Nanobody variants against a Paenibacillus DUF4085 family protein

The starting design was a 124-residue nanobody (VHH) modelled against a DUF4085 family protein from Paenibacillus, possibly a single domain of it. All structures and binding outcomes here were computed, and none was measured.

Target: MPGEIHSRVQFHDCTVTELLTGEEAVIRFDTSGGFTNMNKLTLIAPEIIKREGEIVGSYWLYQELYRIDNGYELHVLFYGENMPELIVRCEDILAEEE

Starting nanobody: QVQLQESGGGLVQAGGSLRLSCTVSGRFSIAFTMGWFRQAAGKGREFVAAMARLTGSTYHTDSVKGRFTISKDSAKNTMYLQMNSLKPEDTAVYYCAHGNKDRPPSEEEDVDNWGQGTQVTVSS

Here is the predicted structure of the unmutated complex.
Amino acid sequence: MPGEIHSRVQFHDCTVTELLTGEEAVIRFDTSGGFTNMNKLTLIAPEIIKREGEIVGSYWLYQELYRIDNGYELHVLFYGENMPELIVRCEDILAEEE
Amino acid sequence: QVQLQESGGGLVQAGGSLRLSCTVSGRFSIAFTMGWFRQAAGKGREFVAAMARLTGSTYHTDSVKGRFTISKDSAKNTMYLQMNSLKPEDTAVYYCAHGNKDRPPSEEEDVDNWGQGTQVTVSS
Repeated sequence: MPGEIHSRVQFHDCTVTELLTGEEAVIRFDTSGGFTNMNKLTLIAPEIIKREGEIVGSYWLYQELYRIDNGYELHVLFYGENMPELIVRCEDILAEEE
Repeated sequence: QVQLQESGGGLVQAGGSLRLSCTVSGRFSIAFTMGWFRQAAGKGREFVAAMARLTGSTYHTDSVKGRFTISKDSAKNTMYLQMNSLKPEDTAVYYCAHGNKDRPPSEEEDVDNWGQGTQVTVSS
């Protein structure tokens, strides 16, 4: 099995303002409550494994990142009504400040 | 695409300390690694220290272990090299280095992008 990576990505307490899925997945944030000014993630060649709850409007609370053969598997828990969750496999995860 | 900006170099007496900074900007993989290399006059560029951003794992060349500490500020996308107990042989141009691998770049060929370099001079 590919091993777990103890991610140091610092999106904790950023509010999700947009989640788009398609050939890429795009997650946009309001970072005023968080610990980064990176306000956009793009997931390359995404495969949505789990998407539960209302992610837009929720806070990025906790994540785990796993290395897999040709990319990553990202697990995110959000703080919000019913504690939304996202699990996505992808080839890469790109961050930027728009 | 990725831009690196170093700062914090200067002149210091032996036994003193300096802190170098490297700020990353642009669009970058969260799997990137960053590190520091240095080049003394008339010599090749050699590895100093690196950190894998995903894991926070750090690596140092033997001659700086215990004296140099690499750290980061994720909110500012900034990596630091705290250099303590500086010696004249630490005099060099220090370069911030970026690699798009989940392992630290310990060789020049593993580096995708370089900063412009910042001079550190340690006087006796």

Numbering runs sequentially along each chain. The nanobody's CDR1 lay along the target's strand from D92 to E96: F28 and I30 made backbone hydrogen bonds to it, R27 formed a salt bridge with E96, and S29 hydrogen-bonded to D92. In CDR2, L54 rested on the target's I5 and L65, and in CDR3, D102 paired with the target's R67. Each mutant was compared with the reference, the best design up to that point.

Introducing R to V at position 27 and S to M at 29 decreased the predicted affinity. The mutant had no reliable pose. Neither nonpolar side chain could replace the polar bonds to the target's E96 and D92, which may explain the loss.

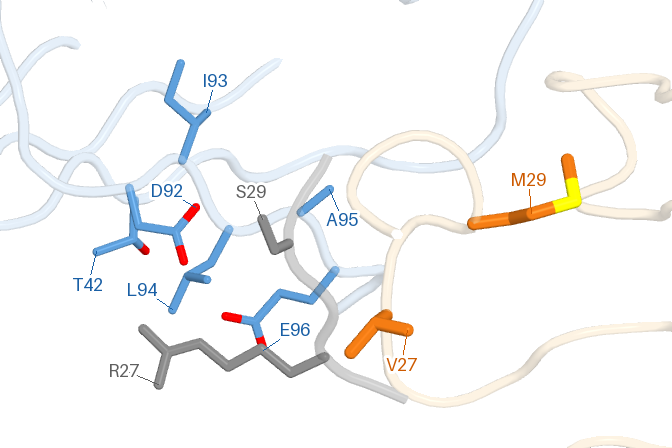
R to V at 27 and S to M at 29 on the earlier pose near target D92 and E96, with old side chains gray, new ones orange and target residues blue. Throughout, dashed lines are the polar contacts of just the one model drawn; some don't hold up in repeat predictions, and the text doesn't count them.

G to F at position 26, R to F at 27, S to T at 29 and A to L at 31 yielded a much looser predicted binder. No placement was convincing. The changes removed the charge facing the target's E96 and added bulk that may have crowded CDR1.

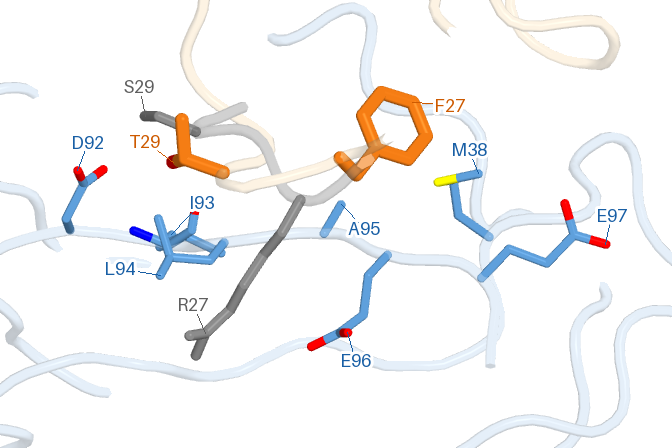
R to F at 27 and S to T at 29 on the earlier pose, beside target D92 to E97.

T to D at position 55 with S to T at 106 produced tighter predicted binding. Residue 55, previously free, gained a hydrogen bond involving backbone with the target's H6, and the binder's I30 reached the target's L65. Position 106 stayed out of contact, making 55 the likelier contributor. This became the reference.

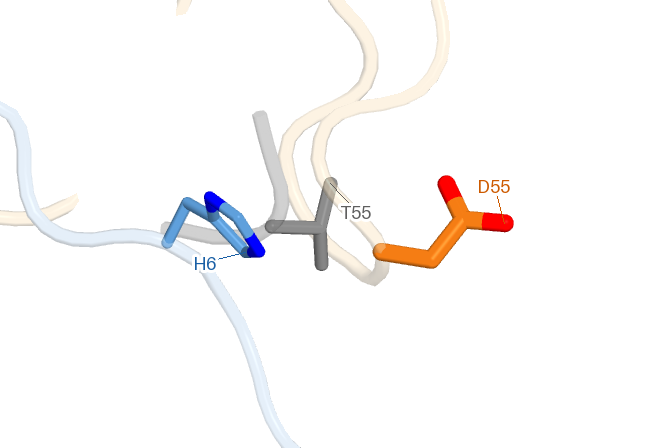
T to D at 55 near target H6, with the old binder laid onto the new pose.

Introducing F to K at position 28 and L to A at 54 sharply decreased the predicted affinity. The binding mode became uncertain. F28 had covered the target's V9, M38 and A95, and L54 its I5, so a charge and a stub probably left both greasy patches poorly served.

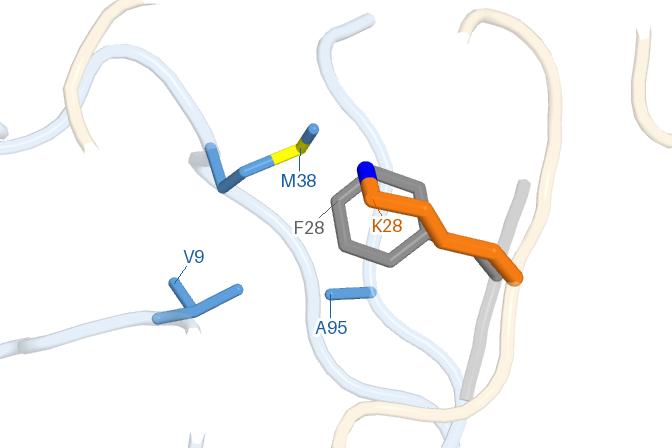
F to K at 28, with target V9, M38 and A95.

F to R at position 32, R to S at 53, K to R at 101 and P to L at 105 yielded a tighter predicted binder. The pose shifted. Unlike the lysine, R101 lay against the target's Y72 and D92 and hydrogen-bonded to its E91 backbone, while the binder's D102 gained a hydrogen bond to Y72. Serine at 53 removed a positive charge near the target's R67. These gains apparently outweighed losses that included the salt bridge from 27 and the packing at 32 and 53. All four changes were carried forward.

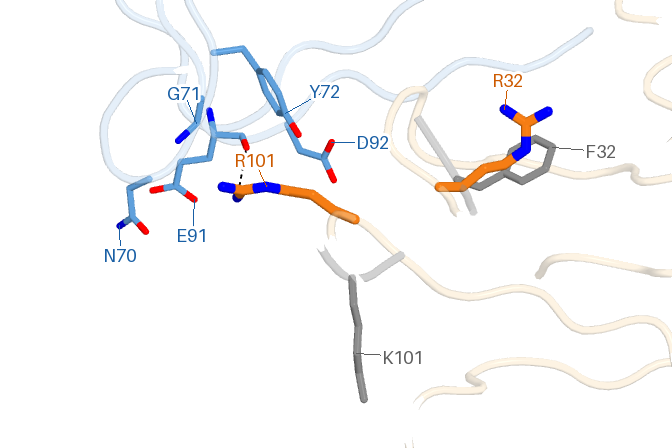
K to R at 101 and F to R at 32, old binder on the new pose, with target Y72, E91 and D92.

L to A at position 54 with R to S at 101 produced weaker predicted binding. The pose moved, and both shorter side chains only grazed the target. Leucine had covered its I5, L65 and Y72, and arginine had spanned Y72 to D92, so lost reach was a plausible cause.

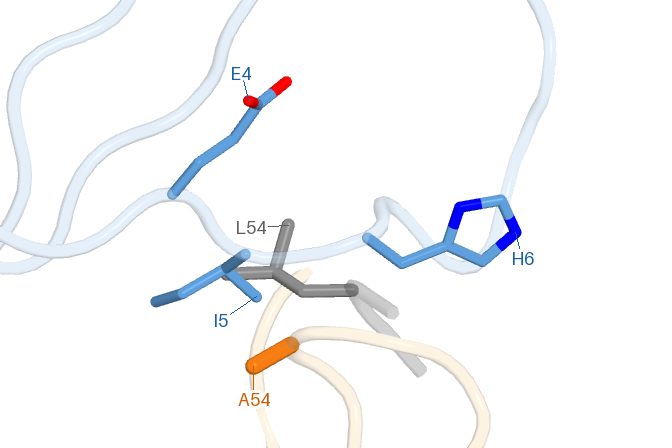
L to A at 54, old binder on the new pose, near target E4, I5 and H6.

Introducing S to Q at position 53, G to R at 99, R to G at 103 and E to P at 108 left the predicted affinity about unchanged. None of the new residues held a steady contact. The binder's R27 regained its salt bridge while R101 lost its packing, perhaps an even trade. The reference stayed.

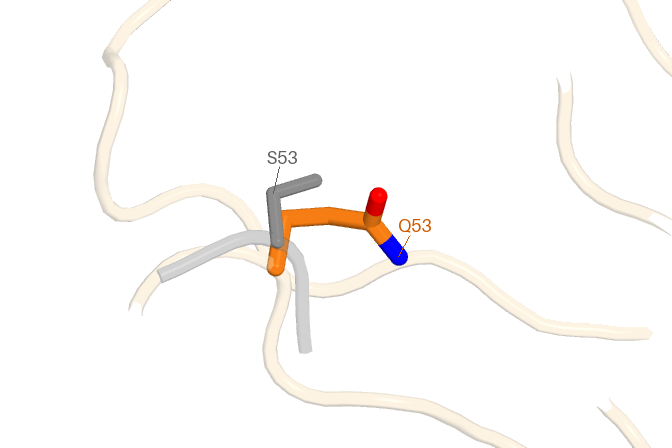
S to Q at 53, with no target residue close enough to draw.

L to E at position 54 and R to L at 101 yielded a looser predicted binder. In a shifted pose, glutamate gave up the hydrophobic patch and only brushed the target's E4 to H6. Leucine at 101, lacking arginine's length and hydrogen-bond donors, found no lasting partner.

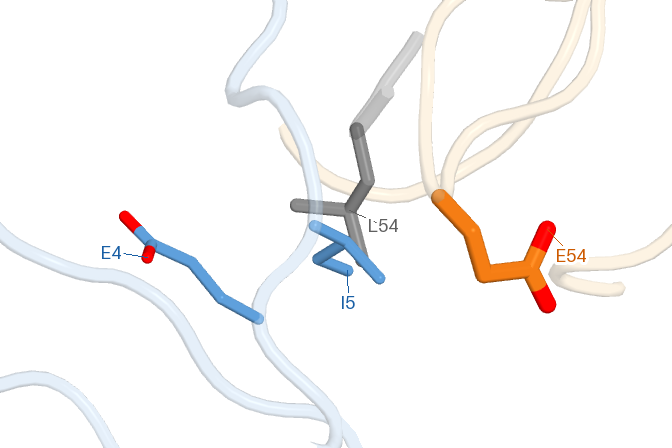
L to E at 54, old binder on the new pose, near target E4 and I5.

F to E at position 28 with R to F at 101 produced much weaker predicted binding. E28 kept the backbone bond to the target's A95 but no longer covered M38. As the pose shifted, F101 settled on the target's I5, L65, Y66, R67 and Y72, yet the hydrogen bonds from 101 and 102 to E91 and Y72 were lost. The new packing seemingly could not compensate.

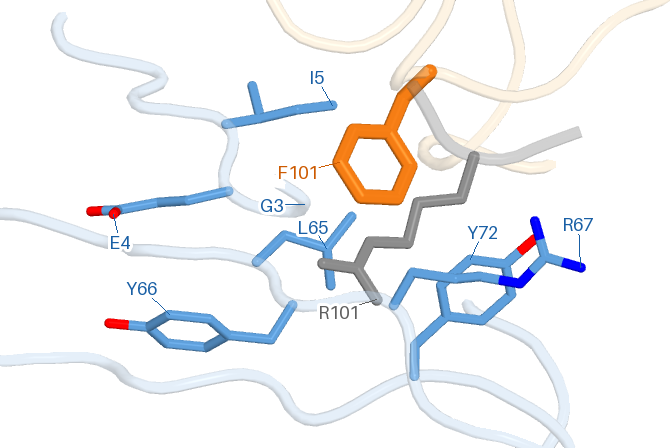
R to F at 101, old binder on the new pose, with target I5, L65, R67 and Y72.

Introducing G to D at position 26, S to R at 29 and D to E at 55 greatly decreased the predicted affinity. No dependable pose emerged. Arginine might have been expected to suit the target's D92, but may have been too large for the serine's place. Aspartate at 26 also brought a like charge toward the target's E96.

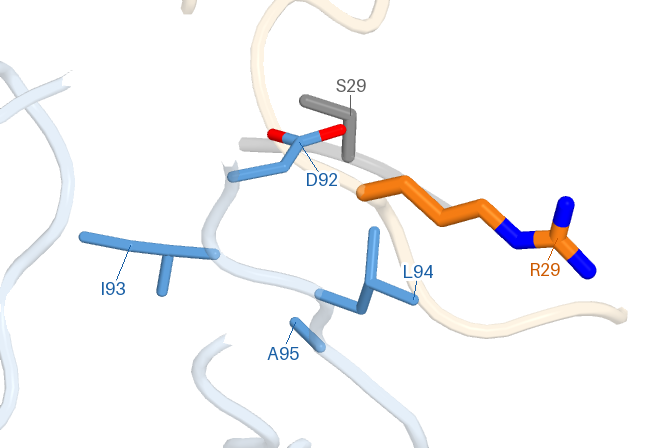
S to R at 29 on the earlier pose, beside target D92 to A95.

R to Q at position 27, G to Y at 56, R to N at 101 and D to G at 102 yielded a far looser predicted binder. Q27 hydrogen-bonded to the target's T42 and E96, and Y56 leaned on its R8. Positions 101 and 102, however, let go entirely, losing the salt bridge to the target's R67 and the hold on Y72, which probably dominated.

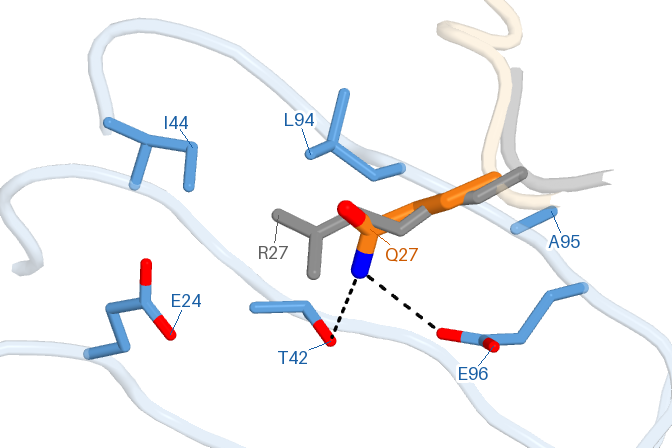
R to Q at 27, with target T42, L94 and E96.

L to I at position 54 with D to Y at 55 produced weaker predicted binding. Isoleucine lost the packing on the target's I5, L65 and Y72 and the backbone bond to R8, hinting that shape mattered as well as hydrophobicity. Tyrosine merely skimmed the target's N-terminus.

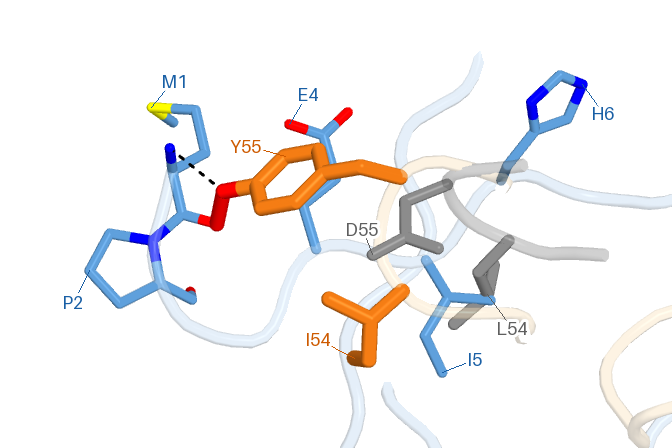
L to I at 54 and D to Y at 55, old binder on the new pose, near target M1, P2 and E4 to H6.

Introducing S to K at position 53 and D to Y at 55 strongly decreased the predicted affinity. K53 made a backbone bond to the target's H6 but put a positive charge back beside its R67. The pose shifted and the binder's R101 lost its packing, possibly through that repulsion.

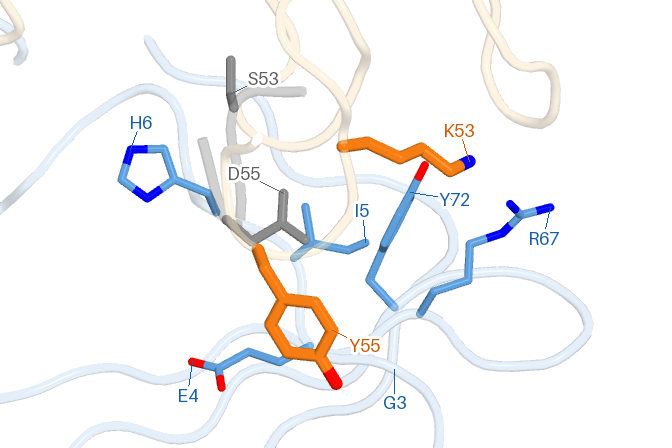
S to K at 53 and D to Y at 55, old binder on the new pose, with target H6, R67 and Y72.

F to M at position 28, S to F at 29, S to E at 53 and G to L at 56 yielded a much looser predicted binder. It could not be placed with confidence. Losing both the ring on the target's M38 and the hydroxyl at its D92 may have unsettled CDR1.

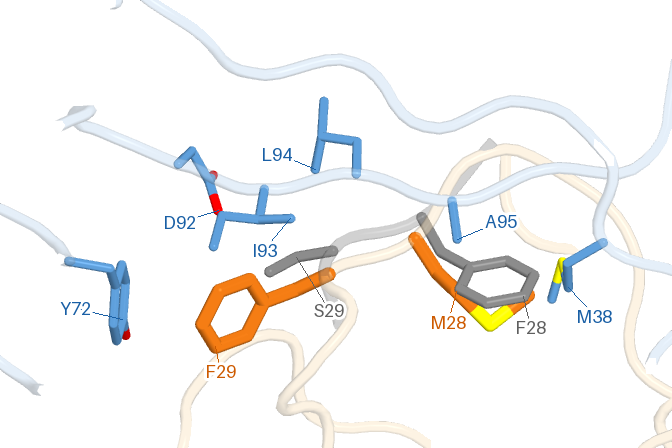
F to M at 28 and S to F at 29, with target M38 and D92 to A95.

L to S at position 54, D to K at 55, R to Y at 101 and D to L at 102 produced far weaker predicted binding. In a shifted pose, K55 paired with the target's E4 and L102 met its N70. These were apparently poor substitutes for the leucine packing at 54 and the CDR3 bonds to the target's R67, Y72 and E91.

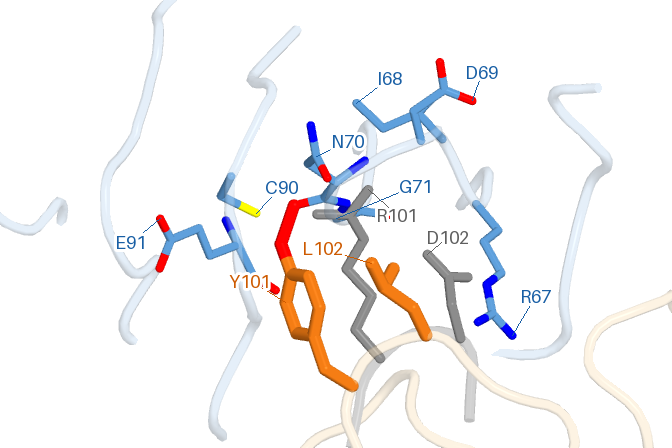
R to Y at 101 and D to L at 102, old binder on the new pose, near target R67 to G71 and E91.

Introducing A to G at position 52, G to R at 99 and R to G at 103 increased the predicted affinity. G52 only brushed the target's R8 and the other two made no steady contact, so the effect was probably indirect. The binder's L54 lost its backbone bond to R8, but R27, F28 and I30 regained the target's E96, V9 and L65, respectively. This became the reference.

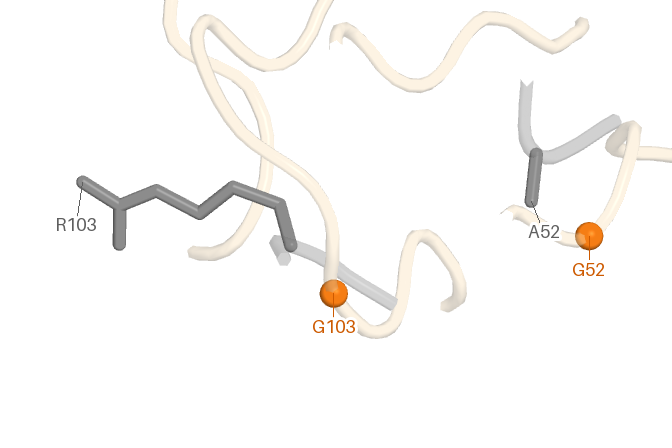
A to G at 52 and R to G at 103, old binder on the new pose, with no target residue close enough to draw.

That mutant was the best overall, with a confident interface and far better predicted binding than the start. It carried R32, G52, S53, D55, R99, R101, G103, L105 and T106.

Final nanobody: QVQLQESGGGLVQAGGSLRLSCTVSGRFSIARTMGWFRQAAGKGREFVAAMGSLDGSTYHTDSVKGRFTISKDSAKNTMYLQMNSLKPEDTAVYYCAHRNRDGPLTEEEDVDNWGQGTQVTVSS

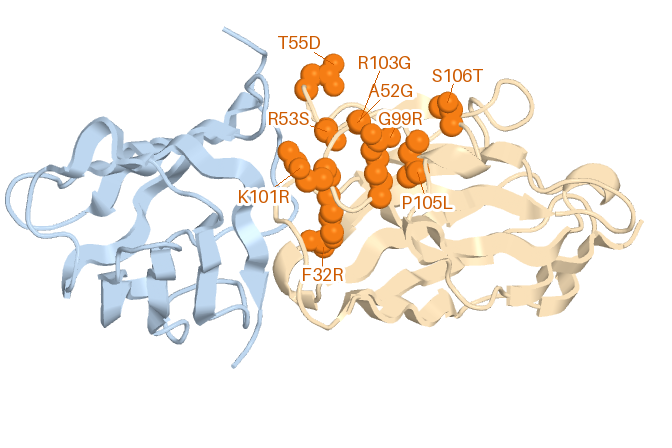
The final complex, target pale blue and binder pale orange, with side chains that differ from the start as orange spheres.

Because changes always came in groups, preferences at single positions remain inferences. The predictions favored a CDR1 paired backbone to backbone with the target's I93 and A95, with arginine at 27 for E96, phenylalanine at 28 and isoleucine at 30 for the hydrophobic surface of V9, M38 and L65, and a small serine at 29 for D92. In CDR3 they favored arginine at 101 across the target's Y72, E91 and D92, and aspartate at 102 for R67 and Y72. Every mutant that replaced leucine at 54 fared worse, although it was not among the final design's main contacts. The predictions disfavored charge at 28, bulk at 29, a positive side chain at 53, and trading the polar bonds of CDR3 for hydrophobic packing.